User: Which surface of the target does this minibinder cover? The target is the chaperone NapD from Rhodoferax sp., or possibly one domain of it.

Target: MNISSAIVYAKPLHEARLLRQLKELPGVEIHANTDDGRLIVTLECDNDVQAVDLYKTIEHLPGALSVAMIFQQTEPNPEQELTPCK

Starting binder: MINFENISADDLLLAMEAFLEKYVRRYPGRSEEEFEKVLERMVKYARYLLRLQNSSESEEEEIIKRLLENLKNSSGIIEVLKKFVQ

Predicted complex (target, then binder):
Amino acid sequence: MNISSAIVYAKPLHEARLLRQLKELPGVEIHANTDDGRLIVTLECDNDVQAVDLYKTIEHLPGALSVAMIFQQTEPNPEQELTPCK
Amino acid sequence: MINFENISADDLLLAMEAFLEKYVRRYPGRSEEEFEKVLERMVKYARYLLRLQNSSESEEEEIIKRLLENLKNSSGIIEVLKKFVQ
């Protein structure tokens, strides 16, 4: 499992749209929303490949100006809990 | 890619807190030794980023002290952080 923290920078006037877009992405949690349109988020993925894909997905969101990956750690998966399988 | 020169110290602290909250929640059985290794890596990286932004040595120490205070209820974390605050 890959756990990451990142800062997502919103385009001007797009903060609400960006928040909504991020909330729709599985494995993304919003930790803090700063006054200047910066969002502190965590990313949880099953592996490093999915983490890269999620990062790229966020980077290409219409309301996102840029994304900075701050910390990441890859560990063996705990019991399967984060992937919402049926 | 993101230019780390524009990451504020407050945003860095928030990203560290977000990561740690998520990590502890996902790996509650992590040994104190294993957690100390992750925390040590985070502190080293935070100092590196702060130096890239020409932060003063006292600003670096204040940021690390604030992280210590926010995490002081976690056994073992405070001792590891003290090693890097000097």

Model: It covers a face of NapD's strands, mainly with its first helix, helped by the second. All structures and binding outcomes here are computed predictions, with no assay behind them.

User: Is the predicted effect on affinity of changing the binder's alanine 18 to asparagine, tyrosine 23 to asparagine and arginine 25 to tyrosine positive, negative or null?

Model: Strongly negative. In the starting helix, Ala18 rests on target His31, Tyr23 hydrogen-bonds to target Glu75, and Arg25 pairs with target Glu29. The variant cannot be placed reliably, so no single change can be blamed.

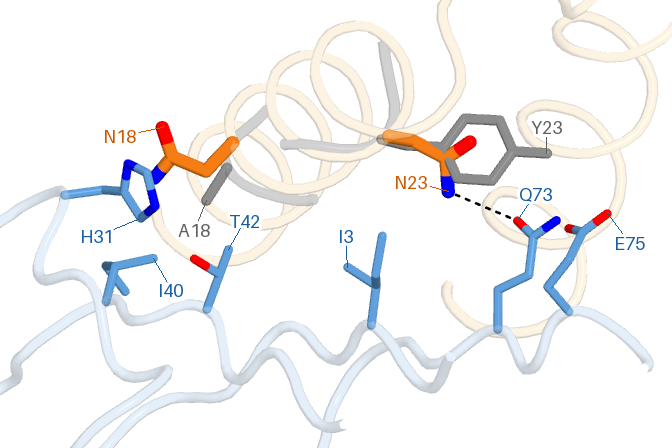
Alanine 18 and tyrosine 23 to asparagine near target His31 and Glu75, with old side chains gray, new ones orange and target residues blue. Here and below, any dashes link polar atoms that lie close in one sampled model; the text goes by what most predictions agree on, which may be fewer bonds.

User: Is the interaction likely to be reinforced by glutamate 34 to arginine and tyrosine 45 to arginine, in the second helix?

Model: Yes, likely reinforced, and both enter the running best. Tyr45 only leans on target Phe71; arginine also reaches the target's Met69 and Ile70 backbone with hydrogen bonds. That may explain the gain, though position 34, without steady contact either way, could contribute.

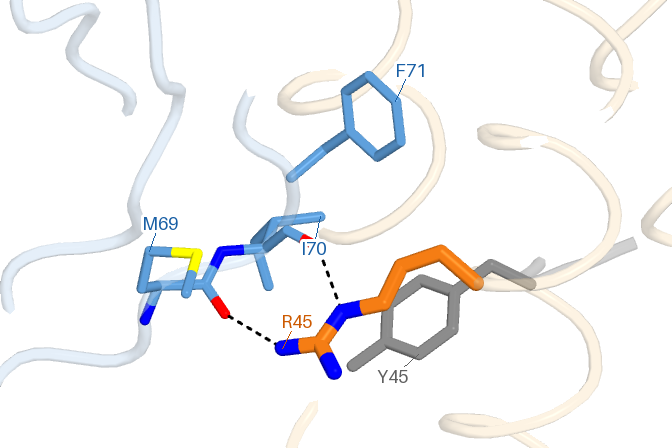
Tyrosine 45 to arginine, with target Met69, Ile70 and Phe71.

User: Is the variant with isoleucine 7 to valine and lysine 22 to leucine predicted to bind less well than the running best?

Model: No, comparable binding is predicted. Loop position 7 only grazes the target either way. Leu22 loses the salt bridges to target Glu29 and Glu44 but still packs against target Ile3 and Thr42, which may suffice.

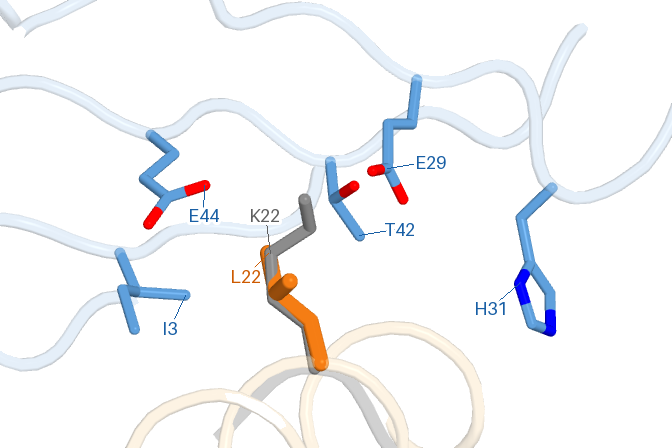
Lysine 22 to leucine, with target Ile3, Glu29, Thr42 and Glu44.

User: What is the predicted effect of arginine 26 to tyrosine and arginine 45 to methionine?

Model: Negative. Tyr26, in the first helix, trades a salt bridge with target Glu44 for a hydrogen bond and leaves target Met1 and Ile3. Met45 retains target Phe71, but its side chain cannot donate hydrogen bonds to the backbone. Either loss could matter.

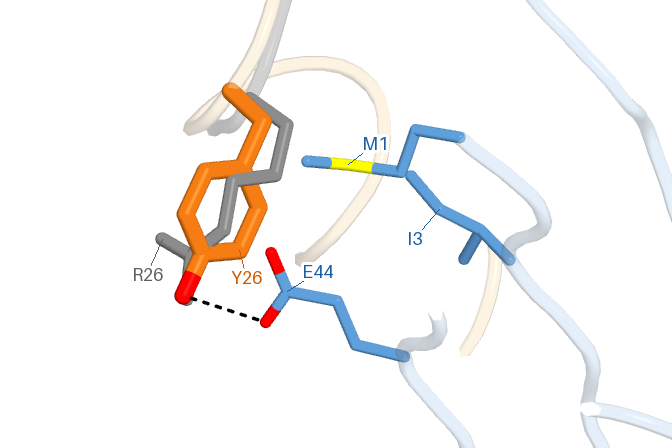
Arginine 26 to tyrosine, with target Met1, Ile3 and Glu44.

User: Are arginine 26 to histidine and arginine 45 to glutamine expected to reinforce the interaction?

Model: No, it is likely left as is. His26 stays against target Met1 and Ile3 and hydrogen-bonds to target Glu44. Gln45 still bonds to the target's Ile70 backbone, suggesting a neutral donor can substitute.

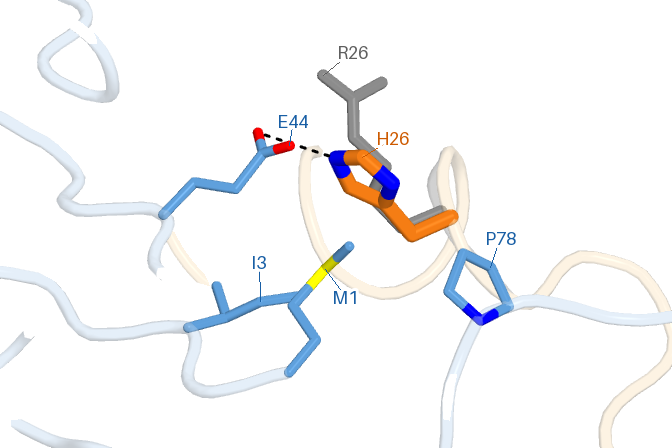
Arginine 26 to histidine, with target Met1, Ile3 and Glu44.

User: Is binding predicted to weaken with methionine 1 to arginine, alanine 18 to valine and phenylalanine 19 to leucine?

Model: No, similar binding is expected. Position 1 goes from marginal contact to nothing steady. Val18 adds target Thr42 to His31, while Leu19 keeps the phenylalanine's place against target Ile3 and Phe71, apparently without needing a ring.

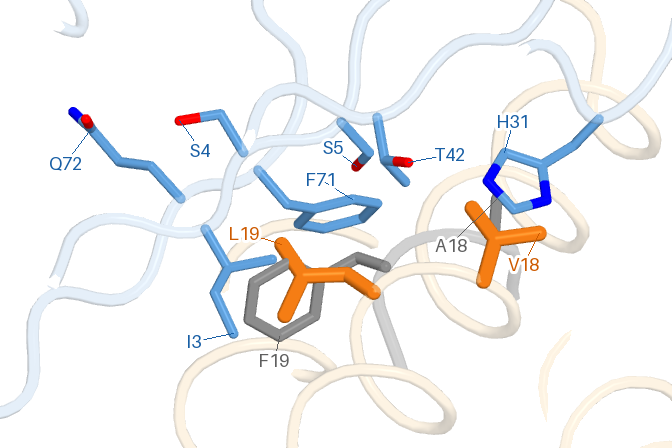
Alanine 18 to valine and phenylalanine 19 to leucine, with target Ile3, His31, Thr42 and Phe71.

User: How is modelled affinity affected by isoleucine 2 to valine, lysine 22 to methionine and arginine 30 to methionine?

Model: The predicted effect is null. Val2 settles against target Ala68, and Met22 preserves much of the lysine's packing without its charge. Loop residue Met30 gives up salt bridges to target Glu75 and Glu81, at no evident net cost.

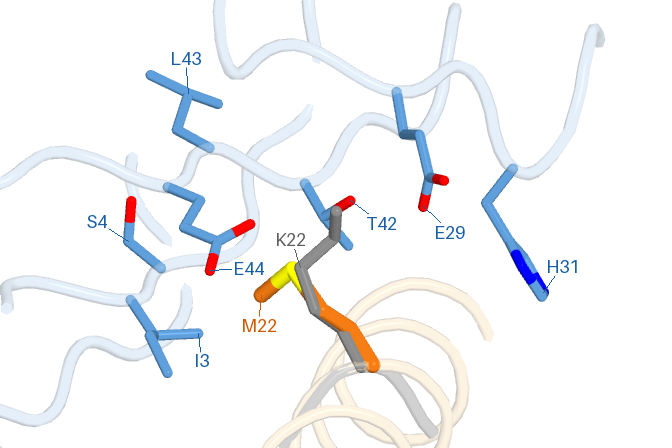
Lysine 22 to methionine, with target Ile3, Thr42 and Glu44.

User: Is the predicted interaction strengthened by asparagine 6 to histidine, lysine 22 to leucine and arginine 45 to glutamine?

Model: No, it is likely unchanged. Loop position 6 just brushes target Tyr9 in both forms. Leu22 again keeps packing without salt bridges, and Gln45 again bonds to the target's Ile70 backbone.

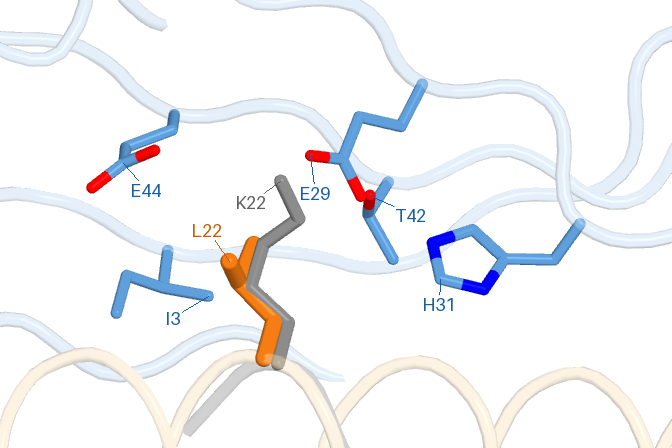
Lysine 22 to leucine, with target Ile3, Glu29, Thr42 and Glu44.

User: Would one expect poorer binding from arginine 25 to leucine and arginine 41 to valine?

Model: No, comparable binding is expected. Leu25 loses the pairing with target Glu29. Val41, in the second helix, drops hydrogen bonds to target Gln72 and Gln73 but stays on Phe71. Those polar links seem dispensable.

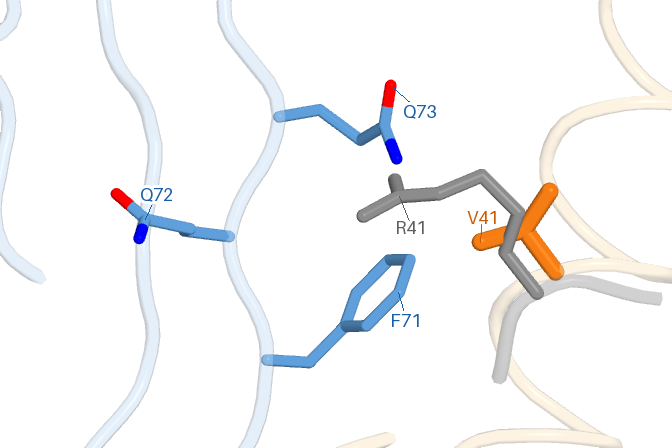
Arginine 41 to valine, with target Phe71, Gln72 and Gln73.

User: Are leucine 12 to isoleucine and lysine 22 to glutamate positive, negative or null?

Model: Null, by prediction. Position 12 remains peripheral. Glu22 puts negative charge beside target Glu29 and Glu44, normally unfavorable. Its new hydrogen bond to target His31, and a salt bridge from binder Arg25 to target Glu44, may compensate.

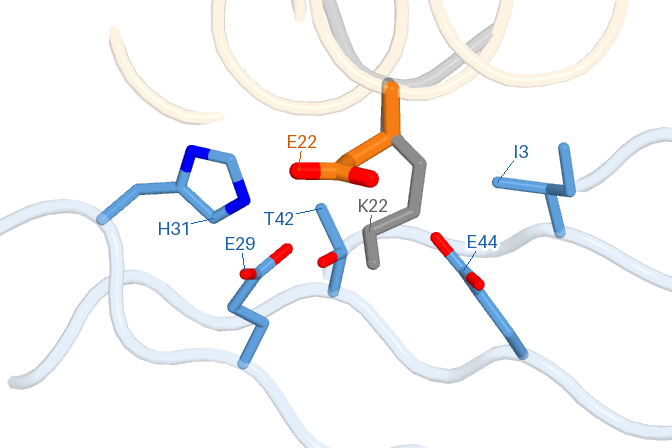
Lysine 22 to glutamate, with target Glu29, His31 and Glu44.

User: Are arginine 30 to isoleucine and leucine 49 to valine predicted to reinforce binding?

Model: No, it likely stays level. Ile30 forfeits the salt bridges to target Glu75 and Glu81, and the shorter Val49, in the second helix, no longer reaches target Ile70. Neither position looks essential.

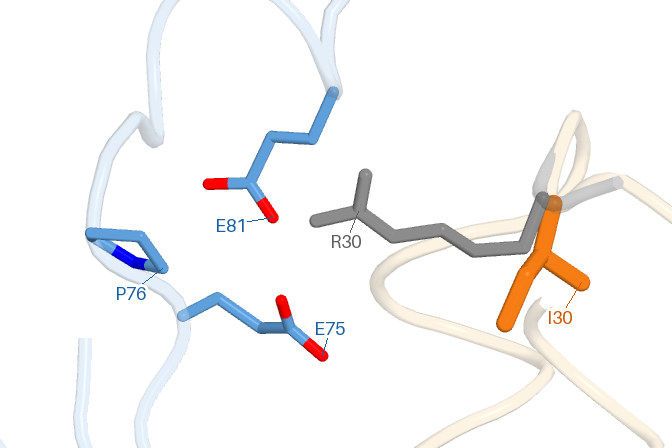
Arginine 30 to isoleucine, with target Glu75 and Glu81.

User: Is the variant with leucine 14 to isoleucine and arginine 26 to alanine expected to bind less well?

Model: No, about the same is predicted. Ile14 keeps the first helix's hydrophobic contact with target Ile40. Ala26 loses target Glu44 and hardly reaches Met1 and Ile3, so the arginine seems to add little.

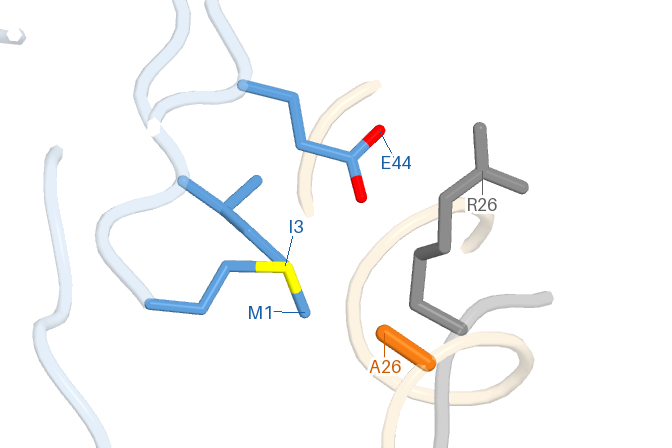
Arginine 26 to alanine, with target Met1, Ile3 and Glu44.

User: What effect is predicted for tyrosine 27 to leucine and arginine 41 to glutamine?

Model: Essentially none. Loop residue Leu27 lets go of target Pro76 and Pro78 but still touches Met1, Ile3 and Glu75. Gln41 retains the target's Phe71 and the bond to Gln73, perhaps enough to compensate.

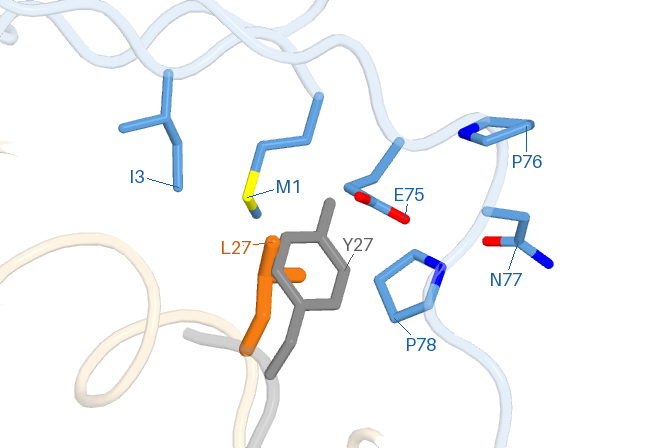
Tyrosine 27 to leucine, with target Met1, Ile3, Glu75, Pro76 and Pro78.

User: Is the modelled interaction reinforced by arginine 30 to alanine and arginine 45 to glutamate?

Model: No, likely undermined. Ala30 sheds its salt bridges, as earlier variants did harmlessly, so suspicion falls on Glu45. Like methionine, it touches target Phe71 but offers no side-chain donor to the target backbone, whereas arginine and glutamine do.

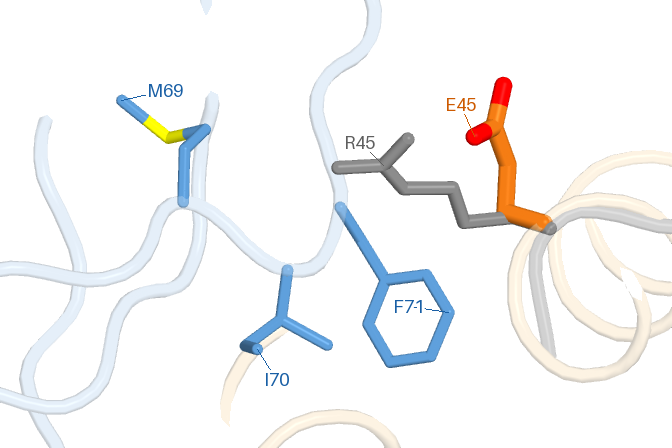
Arginine 45 to glutamate, with target Met69, Ile70 and Phe71.

User: Would isoleucine 7 to valine with methionine 42 to alanine be expected to bind less well?

Model: No, comparably. Val7 remains marginal, and Ala42 in the second helix still meets target Phe71, so methionine's length appears unnecessary.

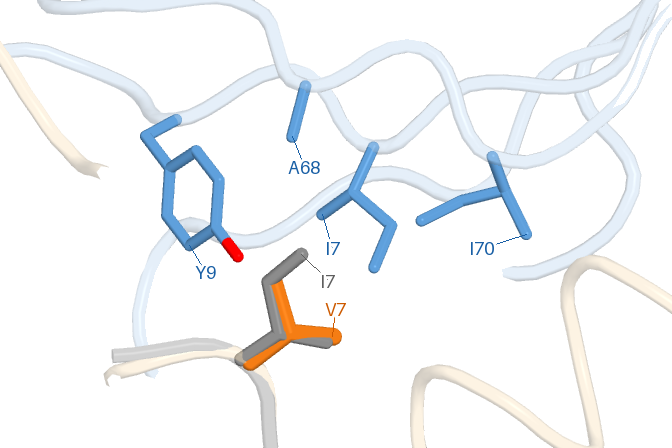
Isoleucine 7 to valine, with target Ile7, Tyr9, Ala68 and Ile70.

User: How do phenylalanine 4 to tyrosine and aspartate 11 to leucine affect predicted affinity?

Model: The computed effect is null. Loop residue Tyr4 exchanges packing on target Ala68 for a hydrogen bond to the target's Met69 backbone. Leu11, in the first helix, loses its salt bridge to target Arg38 but packs against it and target Ile7. Gains and losses may cancel.

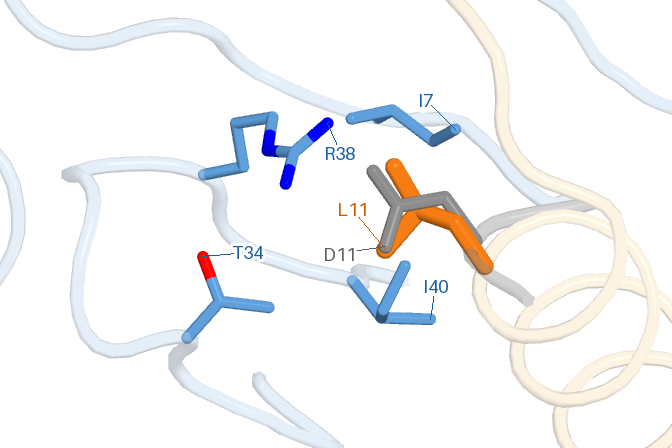
Aspartate 11 to leucine, with target Ile7 and Arg38.

User: Is the interaction expected to be reinforced by tyrosine 27 to asparagine and arginine 41 to leucine?

Model: Yes, likely reinforced, and both join the running best. Asn27 gives up most of the tyrosine's contacts, and Leu41 keeps only target Phe71. Binder Arg34 takes over hydrogen bonding to target Gln73, but the contacts do not clearly explain the gain.

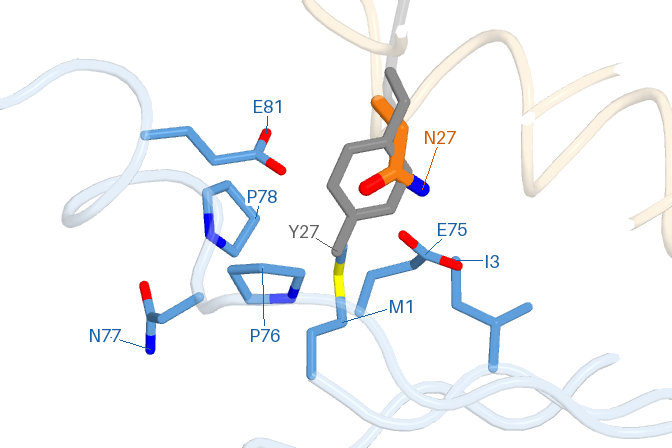
Tyrosine 27 to asparagine, with target Met1, Ile3, Glu75 and Pro76.

User: Is binding predicted to weaken with isoleucine 2 to valine, serine 8 to proline and lysine 65 to arginine?

Model: No, comparable binding is expected. Val2 gains contact with target Ala68. Loop position 8 still only skims target Arg38, and position 65, in the third helix, makes no steady contact either way.

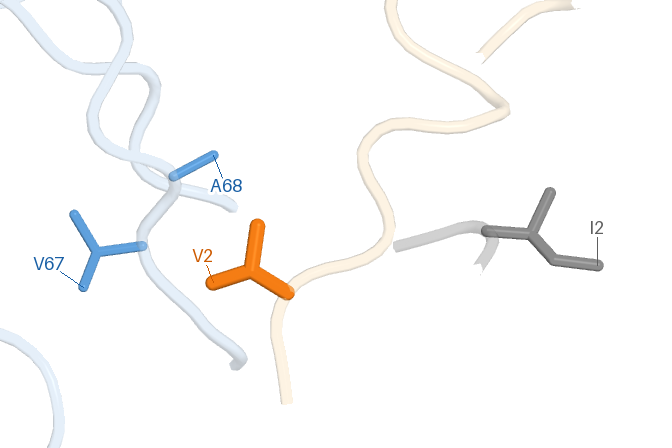
Isoleucine 2 to valine, with target Val67 and Ala68 and the old binder overlaid on the new pose.

User: What is the effect of isoleucine 2 to valine, phenylalanine 4 to tyrosine and lysine 22 to arginine?

Model: Positive, by prediction, and all are kept. Val2 packs against target Val67 and Ala68, and Tyr4 adds a bond to the target's Met69 backbone. Arg22 preserves the lysine's salt bridges, while its broader tip hydrogen-bonds to target Thr42 and the Gly27 backbone. Val2 and Tyr4 have each appeared without a gain, making Arg22 the likeliest contributor, though no variant isolates it.

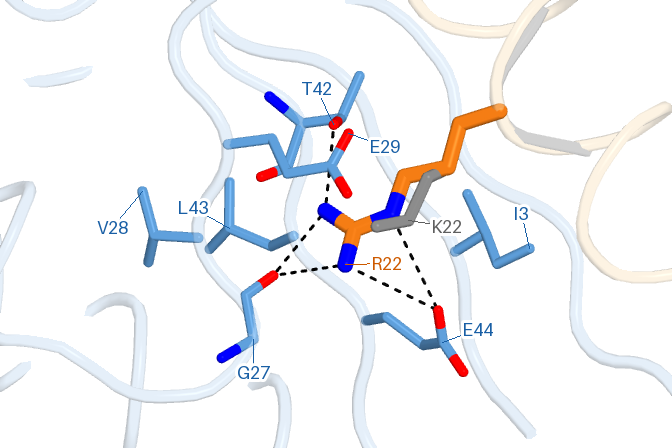
Lysine 22 to arginine, with target Gly27, Glu29, Thr42 and Glu44.

User: Which design is best overall, and what does this target want?

Model: That last variant, predicted to bind far better than the start: MVNYENISADDLLLAMEAFLERYVRRNPGRSEERFEKVLELMVKRARYLLRLQNSSESEEEEIIKRLLENLKNSSGIIEVLKKFVQ

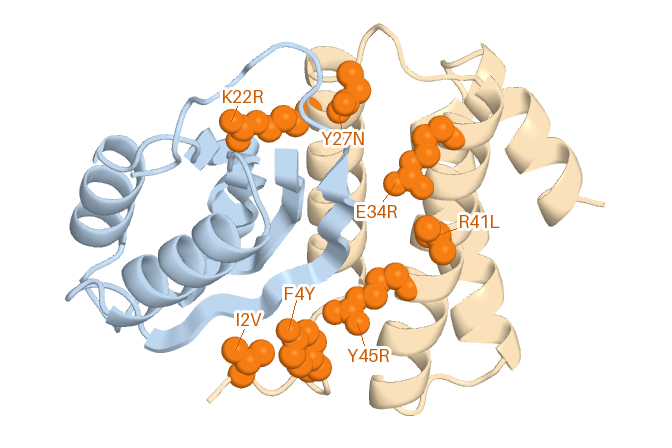
The final complex, with the target pale blue, the binder pale orange and changed side chains as orange spheres.

The predictions favor a nonpolar core, with binder positions 14, 15, 16, 19, 41 and 42 covering the target's Ile3, Ile40, Ile70 and Phe71, and some freedom in side-chain size. Around it, they favor donors that reach the target backbone: arginine at 45, with glutamine tolerated, arginine at 22, and perhaps tyrosine at 4. The best design also has Val2, Asn27 and Arg34, while salt bridges from 11, 25, 26 and 30 appear individually expendable.

They argue against methionine or glutamate at 45, though each came with another change, and against combining Asn18, Asn23 and Tyr25. Keeping position 18 small and nonpolar and retaining Tyr23 is the cautious choice.